Editing a nanobody against a gliding motility-associated protein

The target was a gliding motility-associated C-terminal domain-containing protein from Flavobacteriaceae, or possibly one domain of it: DNDGIPDYLDTDETVTIYNEFTPNGDGDNDTFYIEFIERYPNNNLEIYNRWGNLIYSKKGYDNTFKGVSNGRLNIDENSKLPVGTYFYVLDLGESGKEPLKGWLYINR

The starting binder was a nanobody: QVQLQESGGGLVQPGGSLRLSCAASGDISSIVFIGWYRQSPGKQRELVATIMDLGGAEHVYSVKGRFTISRENAKNAWYLQMNSLKPEDTGVYYCHAMLTRGRESWGQGTQVTVSS

A model of the two together, with the target as the first chain:
Amino acid sequence: DNDGIPDYLDTDETVTIYNEFTPNGDGDNDTFYIEFIERYPNNNLEIYNRWGNLIYSKKGYDNTFKGVSNGRLNIDENSKLPVGTYFYVLDLGESGKEPLKGWLYINR
Amino acid sequence: QVQLQESGGGLVQPGGSLRLSCAASGDISSIVFIGWYRQSPGKQRELVATIMDLGGAEHVYSVKGRFTISRENAKNAWYLQMNSLKPEDTGVYYCHAMLTRGRESWGQGTQVTVSS
Repeated sequence: DNDGIPDYLDTDETVTIYNEFTPNGDGDNDTFYIEFIERYPNNNLEIYNRWGNLIYSKKGYDNTFKGVSNGRLNIDENSKLPVGTYFYVLDLGESGKEPLKGWLYINR
Repeated sequence: QVQLQESGGGLVQPGGSLRLSCAASGDISSIVFIGWYRQSPGKQRELVATIMDLGGAEHVYSVKGRFTISRENAKNAWYLQMNSLKPEDTGVYYCHAMLTRGRESWGQGTQVTVSS
């Protein structure tokens, strides 16, 4: 039902979040990939470790996270994050919509 | 803006139990993590346990197996169940919220005293 009501596509998830990647430089799954993220140029991505520390933040995320911290606890610009489980918060920038949240698995 | 209110502290004998509560109000959707910290006399405030919005929990080694952090989804409330309490657990316990965009909020603290 699309006549005079918002399309159901507008209420469905419009990105696909691939929640595991292997940033080992082999050209395969080296970044945290979010399909269709380019449709949301005002997005904001934050990634936290299991202790609640913000380890990565990017306004206008463009599929460039390779498992290297840029957060408040980044002591070394090129410090690779350990293999493990992380938590992402993705705000697509859409008024009235809650951020997408989920687990992110970094393997190598 | 998130406001946090702790409760449940008190005086308890060694080996006893207490349950701390943290109630949140305001922009609850901005909360990413809730944590419990404690400050013993003469020491810096230290992390005790954290819980993610989706329920994953971590506890520091010194309390593992004795303390459990949890969430009550229906009330925007979080708990720290403290069992097998020891005198070294004495201190002021603070609820802490990590919010989106790296913001933080702290409660005022609740005193826990473990003494014979």

The site lay across the target's strands and neighbouring loops. Its Y48, F87, V89 and W103 offered hydrophobic surface, a loop presented R50, W51 and G52, and E46, D91, E98 and K101 added charges. All three of the binder's variable loops (CDR1 to CDR3) touched the site. Residues are numbered sequentially along each chain, not by an antibody scheme.

Every structure and binding outcome here was computed, not measured. Each mutant was built on the best design so far, the incumbent, and compared with it.

The first edit, V32E, replaced a CDR1 valine that rested against target Y48, F87 and V89. Its predicted outcome for engagement of the target was a loss, and the starting design remained the incumbent. The mutant could not be placed reliably, but burying a carboxylate among hydrophobic side chains was probably costly.

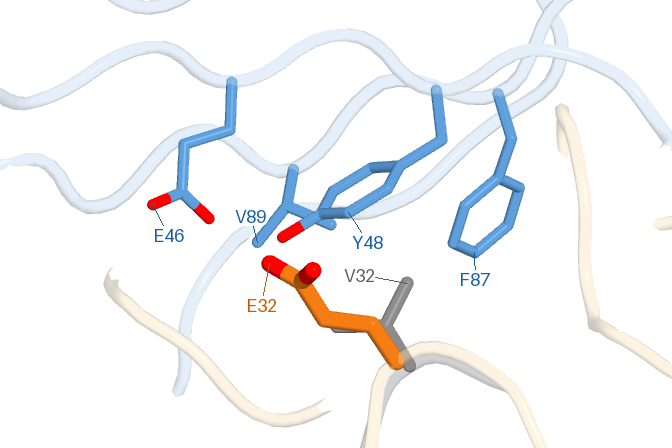
V32E laid onto the earlier pose beside target E46, Y48, F87 and V89, with the old side chain gray, the new one orange and target residues blue. The close-ups each come from a single predicted structure, whose polar contacts are dashed; the text follows the consensus of the predictions, so the two can differ.

L54S and G56A came together in CDR2, where L54 lay against target F87, G102 and W103, and G56 only grazed W103. The binder ended up binding worse in the model, and both edits were dropped. No dependable pose emerged. Losing the leucine's nonpolar bulk was a plausible cause, though the two edits could not be separated.

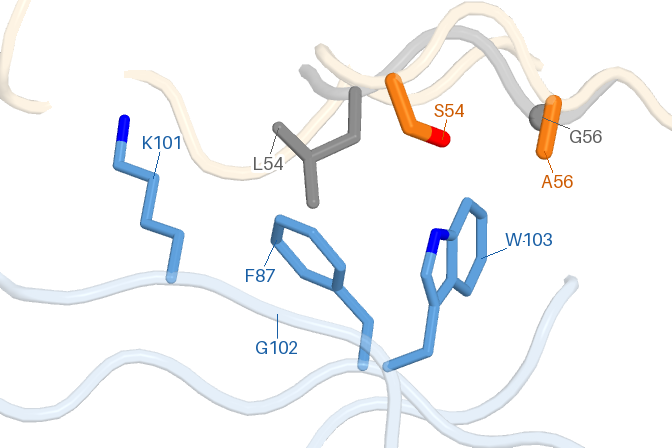
L54S and G56A laid onto the earlier pose, with target F87, K101, G102 and W103.

Another mutant paired I31L, at a CDR1 position that brushed target K101, with L54Y, at the same CDR2 leucine. In the model, the pair appeared to leave the binder worse at binding, and it was discarded. Its placement was again uncertain. Tyrosine may have been too bulky or polar for the leucine's seat, but I31L could also have contributed.

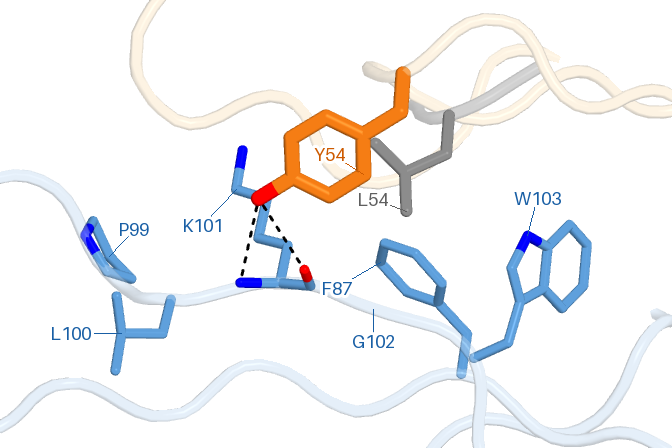
L54Y with target F87 and P99 through W103.

F33Q changed a CDR1 phenylalanine that touched target Y48, W51, G52 and F87. The binder was predicted to hold the target about as tightly, so the incumbent stayed. Glutamine kept the G52 contact and hydrogen-bonded to the backbone of target W51, which may have offset the lost aromatic packing.

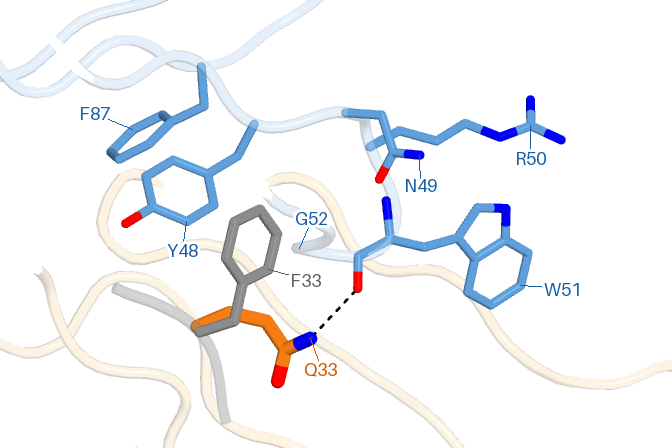
F33Q with target Y48 through G52 and F87.

L54N and T100E changed the leucine lying on target F87, G102 and W103, and a CDR3 threonine that skimmed target E46, Y48 and V89. The mutant lost predicted affinity and was set aside, with no trustworthy pose. Asparagine may have suited the hydrophobic patch poorly, or glutamate may have been repelled by target E46.

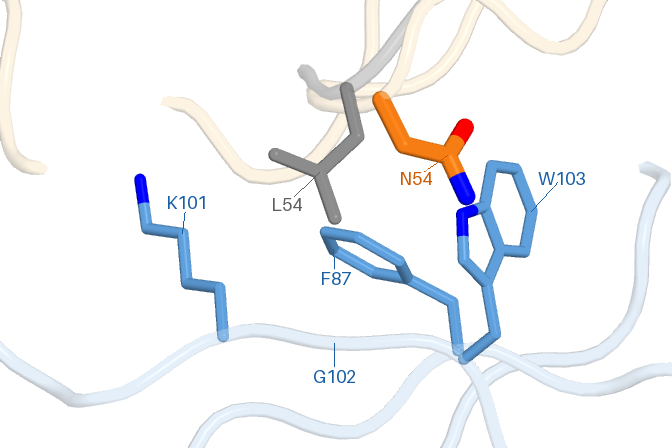
L54N laid onto the earlier pose, with target F87, K101, G102 and W103.

M98R replaced a CDR3 methionine that leaned on target Y48. Computed binding improved, and this mutant became the incumbent. Arginine kept the Y48 contact, while binder S29 gained a hydrogen bond to target E98. Arginine can interact favorably with an aromatic ring, so either that pairing or the new bond could have helped.

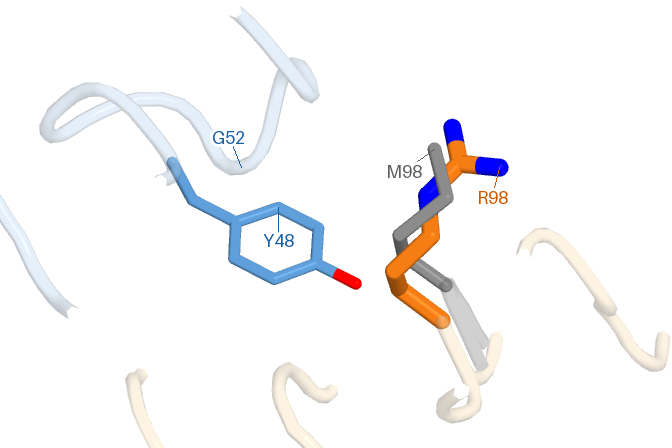
M98R with target Y48 and G52.

F33L and T100Y came next, with binder F33 now against target Y48, G52 and F87, and T100 still skimming target E46, Y48 and V89. The modelled outcome was essentially no change, and neither edit was kept. Tyrosine hydrogen-bonded to target N44 and covered N44, E46, V89 and D91, but leucine reached only G52. Binder S29 also lost its bond to E98, and V32 its contact with V89, so gains and losses may have cancelled.

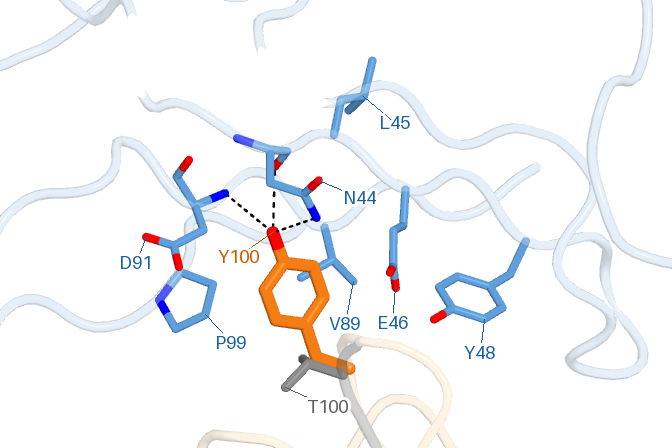
T100Y with target N44, E46, Y48, V89 and D91.

T100F and R101W changed that lightly engaged threonine and its CDR3 neighbour, which had a salt bridge to target D91 and a backbone hydrogen bond to target E46. The binder ended up with better predicted binding, and both edits joined M98R in the incumbent. Phenylalanine met target V89, P99 and K101. Tryptophan kept the backbone bond and spread over target N44, E46, V89, D91 and P99. Broader packing apparently outweighed the salt bridge, although this mutant could not divide the credit.

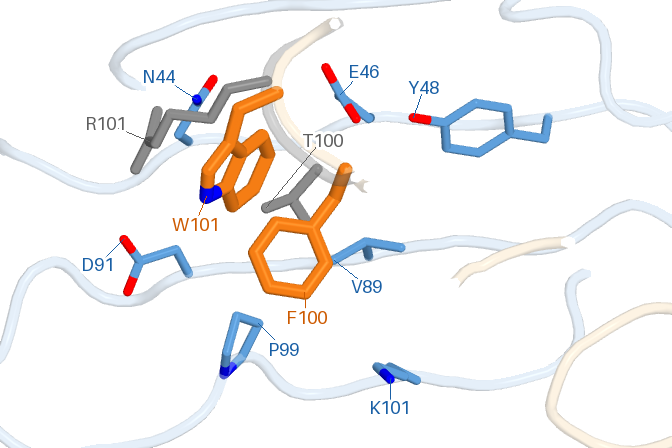
R101W and T100F with target N44, E46, V89, D91, P99 and K101.

M52F replaced a CDR2 methionine resting on target F87 and W103. In the model, it appeared to leave the binder worse at binding, and it was dropped. The ring added contacts with target Y48, R50 and G52, but binder F100 lost target K101 and binder W101 lost target P99. A rigid ring may have displaced packing that flexible methionine allowed.

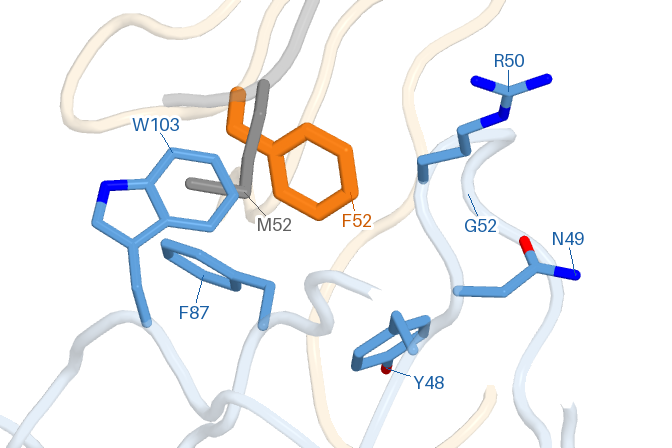
M52F with target Y48, R50, G52, F87 and W103.

G55S added a side chain to a CDR2 glycine that just reached target W103. Predicted binding was far less tight, and the incumbent stood. Serine found no consistent partner. Binder H59 and Y61 gained contacts, but binder D53 lost its salt bridge to target K101, and V32 and E58 lost packing against target Y48 and R50, respectively. Glycine perhaps permitted a loop shape on which the pose depended.

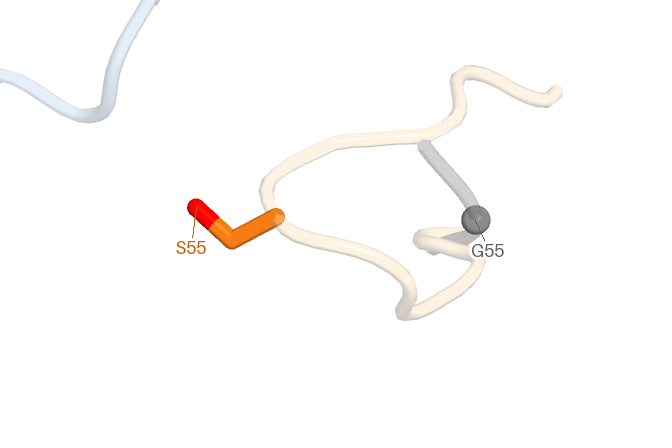
G55S with the old binder laid onto the new pose and no target residue near enough to draw.

F33S shrank the CDR1 phenylalanine, which by now touched target Y48 and G52. The mutant gained predicted affinity and became the incumbent. Serine itself only grazed G52, but binder T50 now met target W51, and binder M52 reached target R50 and G52, although F100 lost target K101. Removing bulk probably let CDR2 settle against the target loop. The larger glutamine and leucine, tried in other backgrounds, may have freed less room.

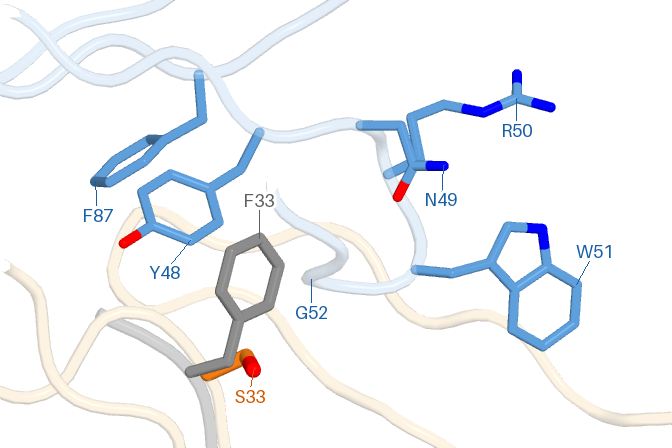
F33S with target Y48 through G52 and F87.

M52F was then paired with W101R. The methionine lay against target R50, G52, F87 and W103, and the tryptophan covered target N44, E46, V89, D91 and P99. Computed binding worsened, and both edits were rejected. Arginine restored the D91 salt bridge but gave up the tryptophan's packing. Phenylalanine added target Y48 and N49, while binder L54 lost target G102 and W103. Either edit could have been responsible.

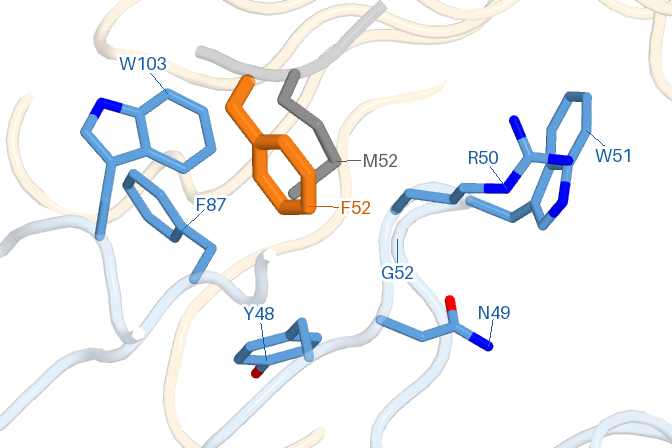
M52F, from the double mutant, with target Y48 through G52, F87 and W103.

M52F was also tried alone on this incumbent, replacing the same methionine over target R50, G52, F87 and W103. Its predicted outcome was a loss, so methionine stayed. The ring added target Y48, while binder L54 traded target G102 for K101. Even with serine at binder position 33, phenylalanine seemed to disturb its neighbours.

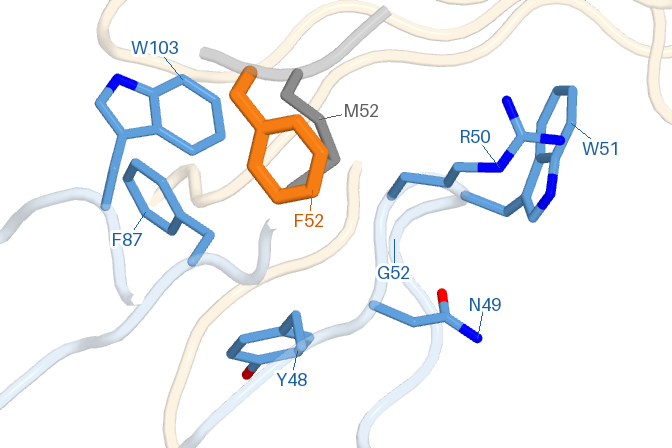
M52F with target Y48 through G52, F87 and W103.

H59R changed a CDR2 histidine in faint contact with target W51. The binder ended up binding far worse in the model, and the edit was discarded. Arginine reached target T85 and W103, but binder S29 lost its bond to target E98, D53 its salt bridge to target K101, and E58 its packing on target R50. The new contacts likely came with a shifted, less favorable pose.

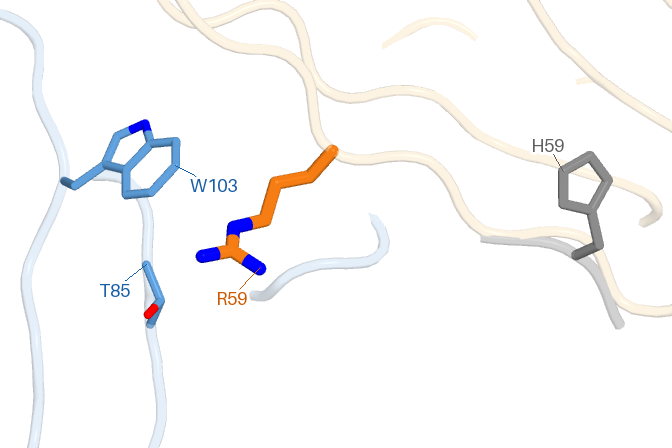
H59R with target T85 and W103, the old binder laid onto the new pose.

M52F and D53I together replaced the methionine on target R50, G52, F87 and W103 and the aspartate paired with target K101. In the model, they appeared to leave the binder far worse at binding, and neither was kept. Isoleucine made no lasting contact, and phenylalanine sat on target R50, W51 and G52, having left F87 and W103. The drop exceeded that of M52F alone, suggesting that the salt bridge helped anchor CDR2.

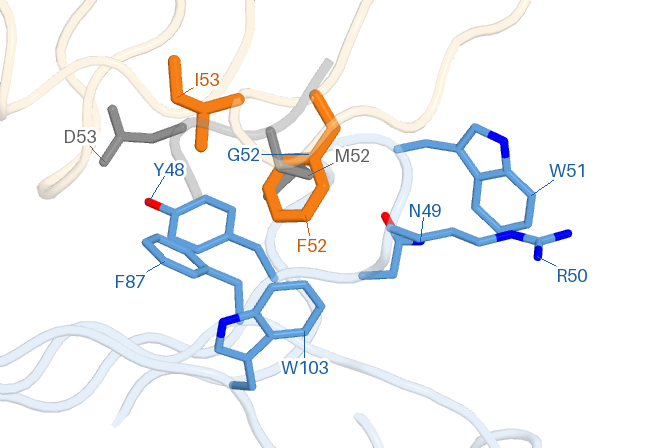
M52F and D53I with target Y48 through G52, F87 and W103.

F100L replaced the CDR3 ring lying on target V89 and P99. The binder was predicted to hold the target less tightly, and phenylalanine was retained. Leucine reached only V89, and binder W101 also lost P99. The ring probably supplied both reach and support for the adjacent tryptophan.

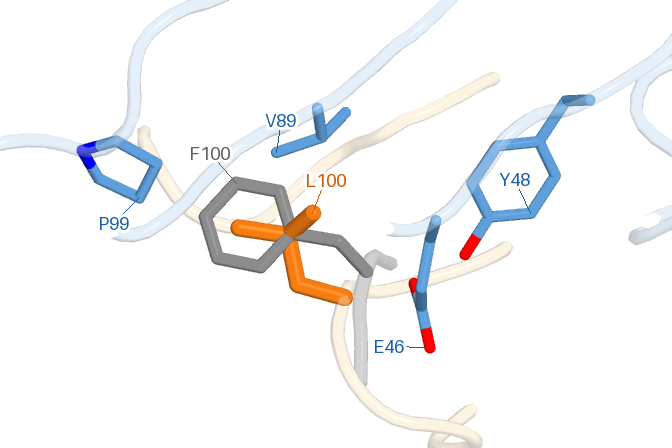
F100L with target E46, Y48, V89 and P99.

L99I altered a CDR3 leucine that brushed target Y48. The mutant kept about the same predicted affinity, leaving the incumbent in place. Isoleucine touched Y48 just as lightly, consistent with a conservative swap at a position contributing little directly.

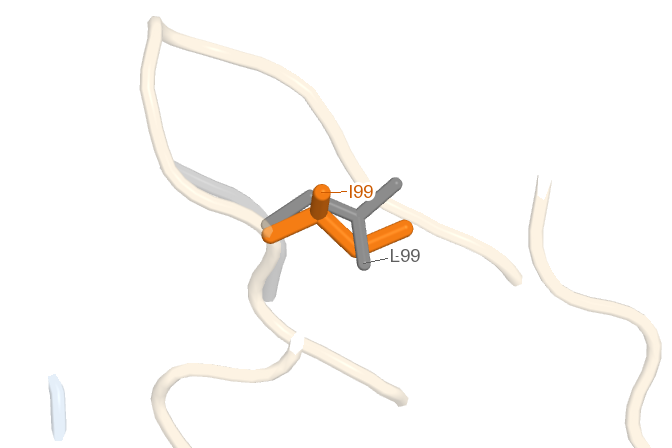
L99I, with no target residue near enough to draw.

The best design overall carried F33S, M98R, T100F and R101W: QVQLQESGGGLVQPGGSLRLSCAASGDISSIVSIGWYRQSPGKQRELVATIMDLGGAEHVYSVKGRFTISRENAKNAWYLQMNSLKPEDTGVYYCHARLFWGRESWGQGTQVTVSS

It was predicted to bind far better than the starting nanobody, with moderate confidence in its modelled interface.

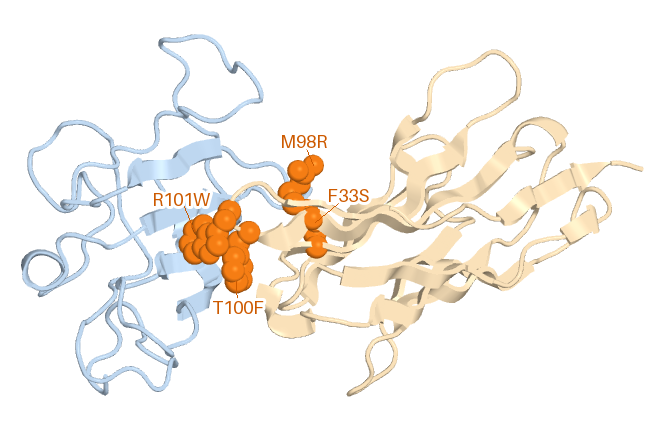
The final complex, with the target pale blue, the binder pale orange and the side chains changed by F33S, M98R, T100F and R101W as orange spheres.

The predictions favored a binder that covered the target's hydrophobic strands, with V32 on target Y48 and F87, and flexible M52 and aliphatic L54 on target F87 and W103. In CDR3 they favored arginine at 98 against target Y48, and aromatics at 100 and 101 over target V89 and P99. A small serine at binder position 33 appeared to let CDR2 approach the target loop, where binder L47, T50 and E58 met W51. Polar links completed the interface, from binder D53 to target K101, E58 to R50, and S29 to E98.

The predictions argued against a negative charge at binder position 32, phenylalanine at 52, serine in place of G55, arginine at 59 and leucine at 100. Replacing D53 or L54 also looked unfavorable, though those edits were only tried alongside others. Extra contacts at one side chain often failed to pay when the surrounding packing or salt bridges gave way.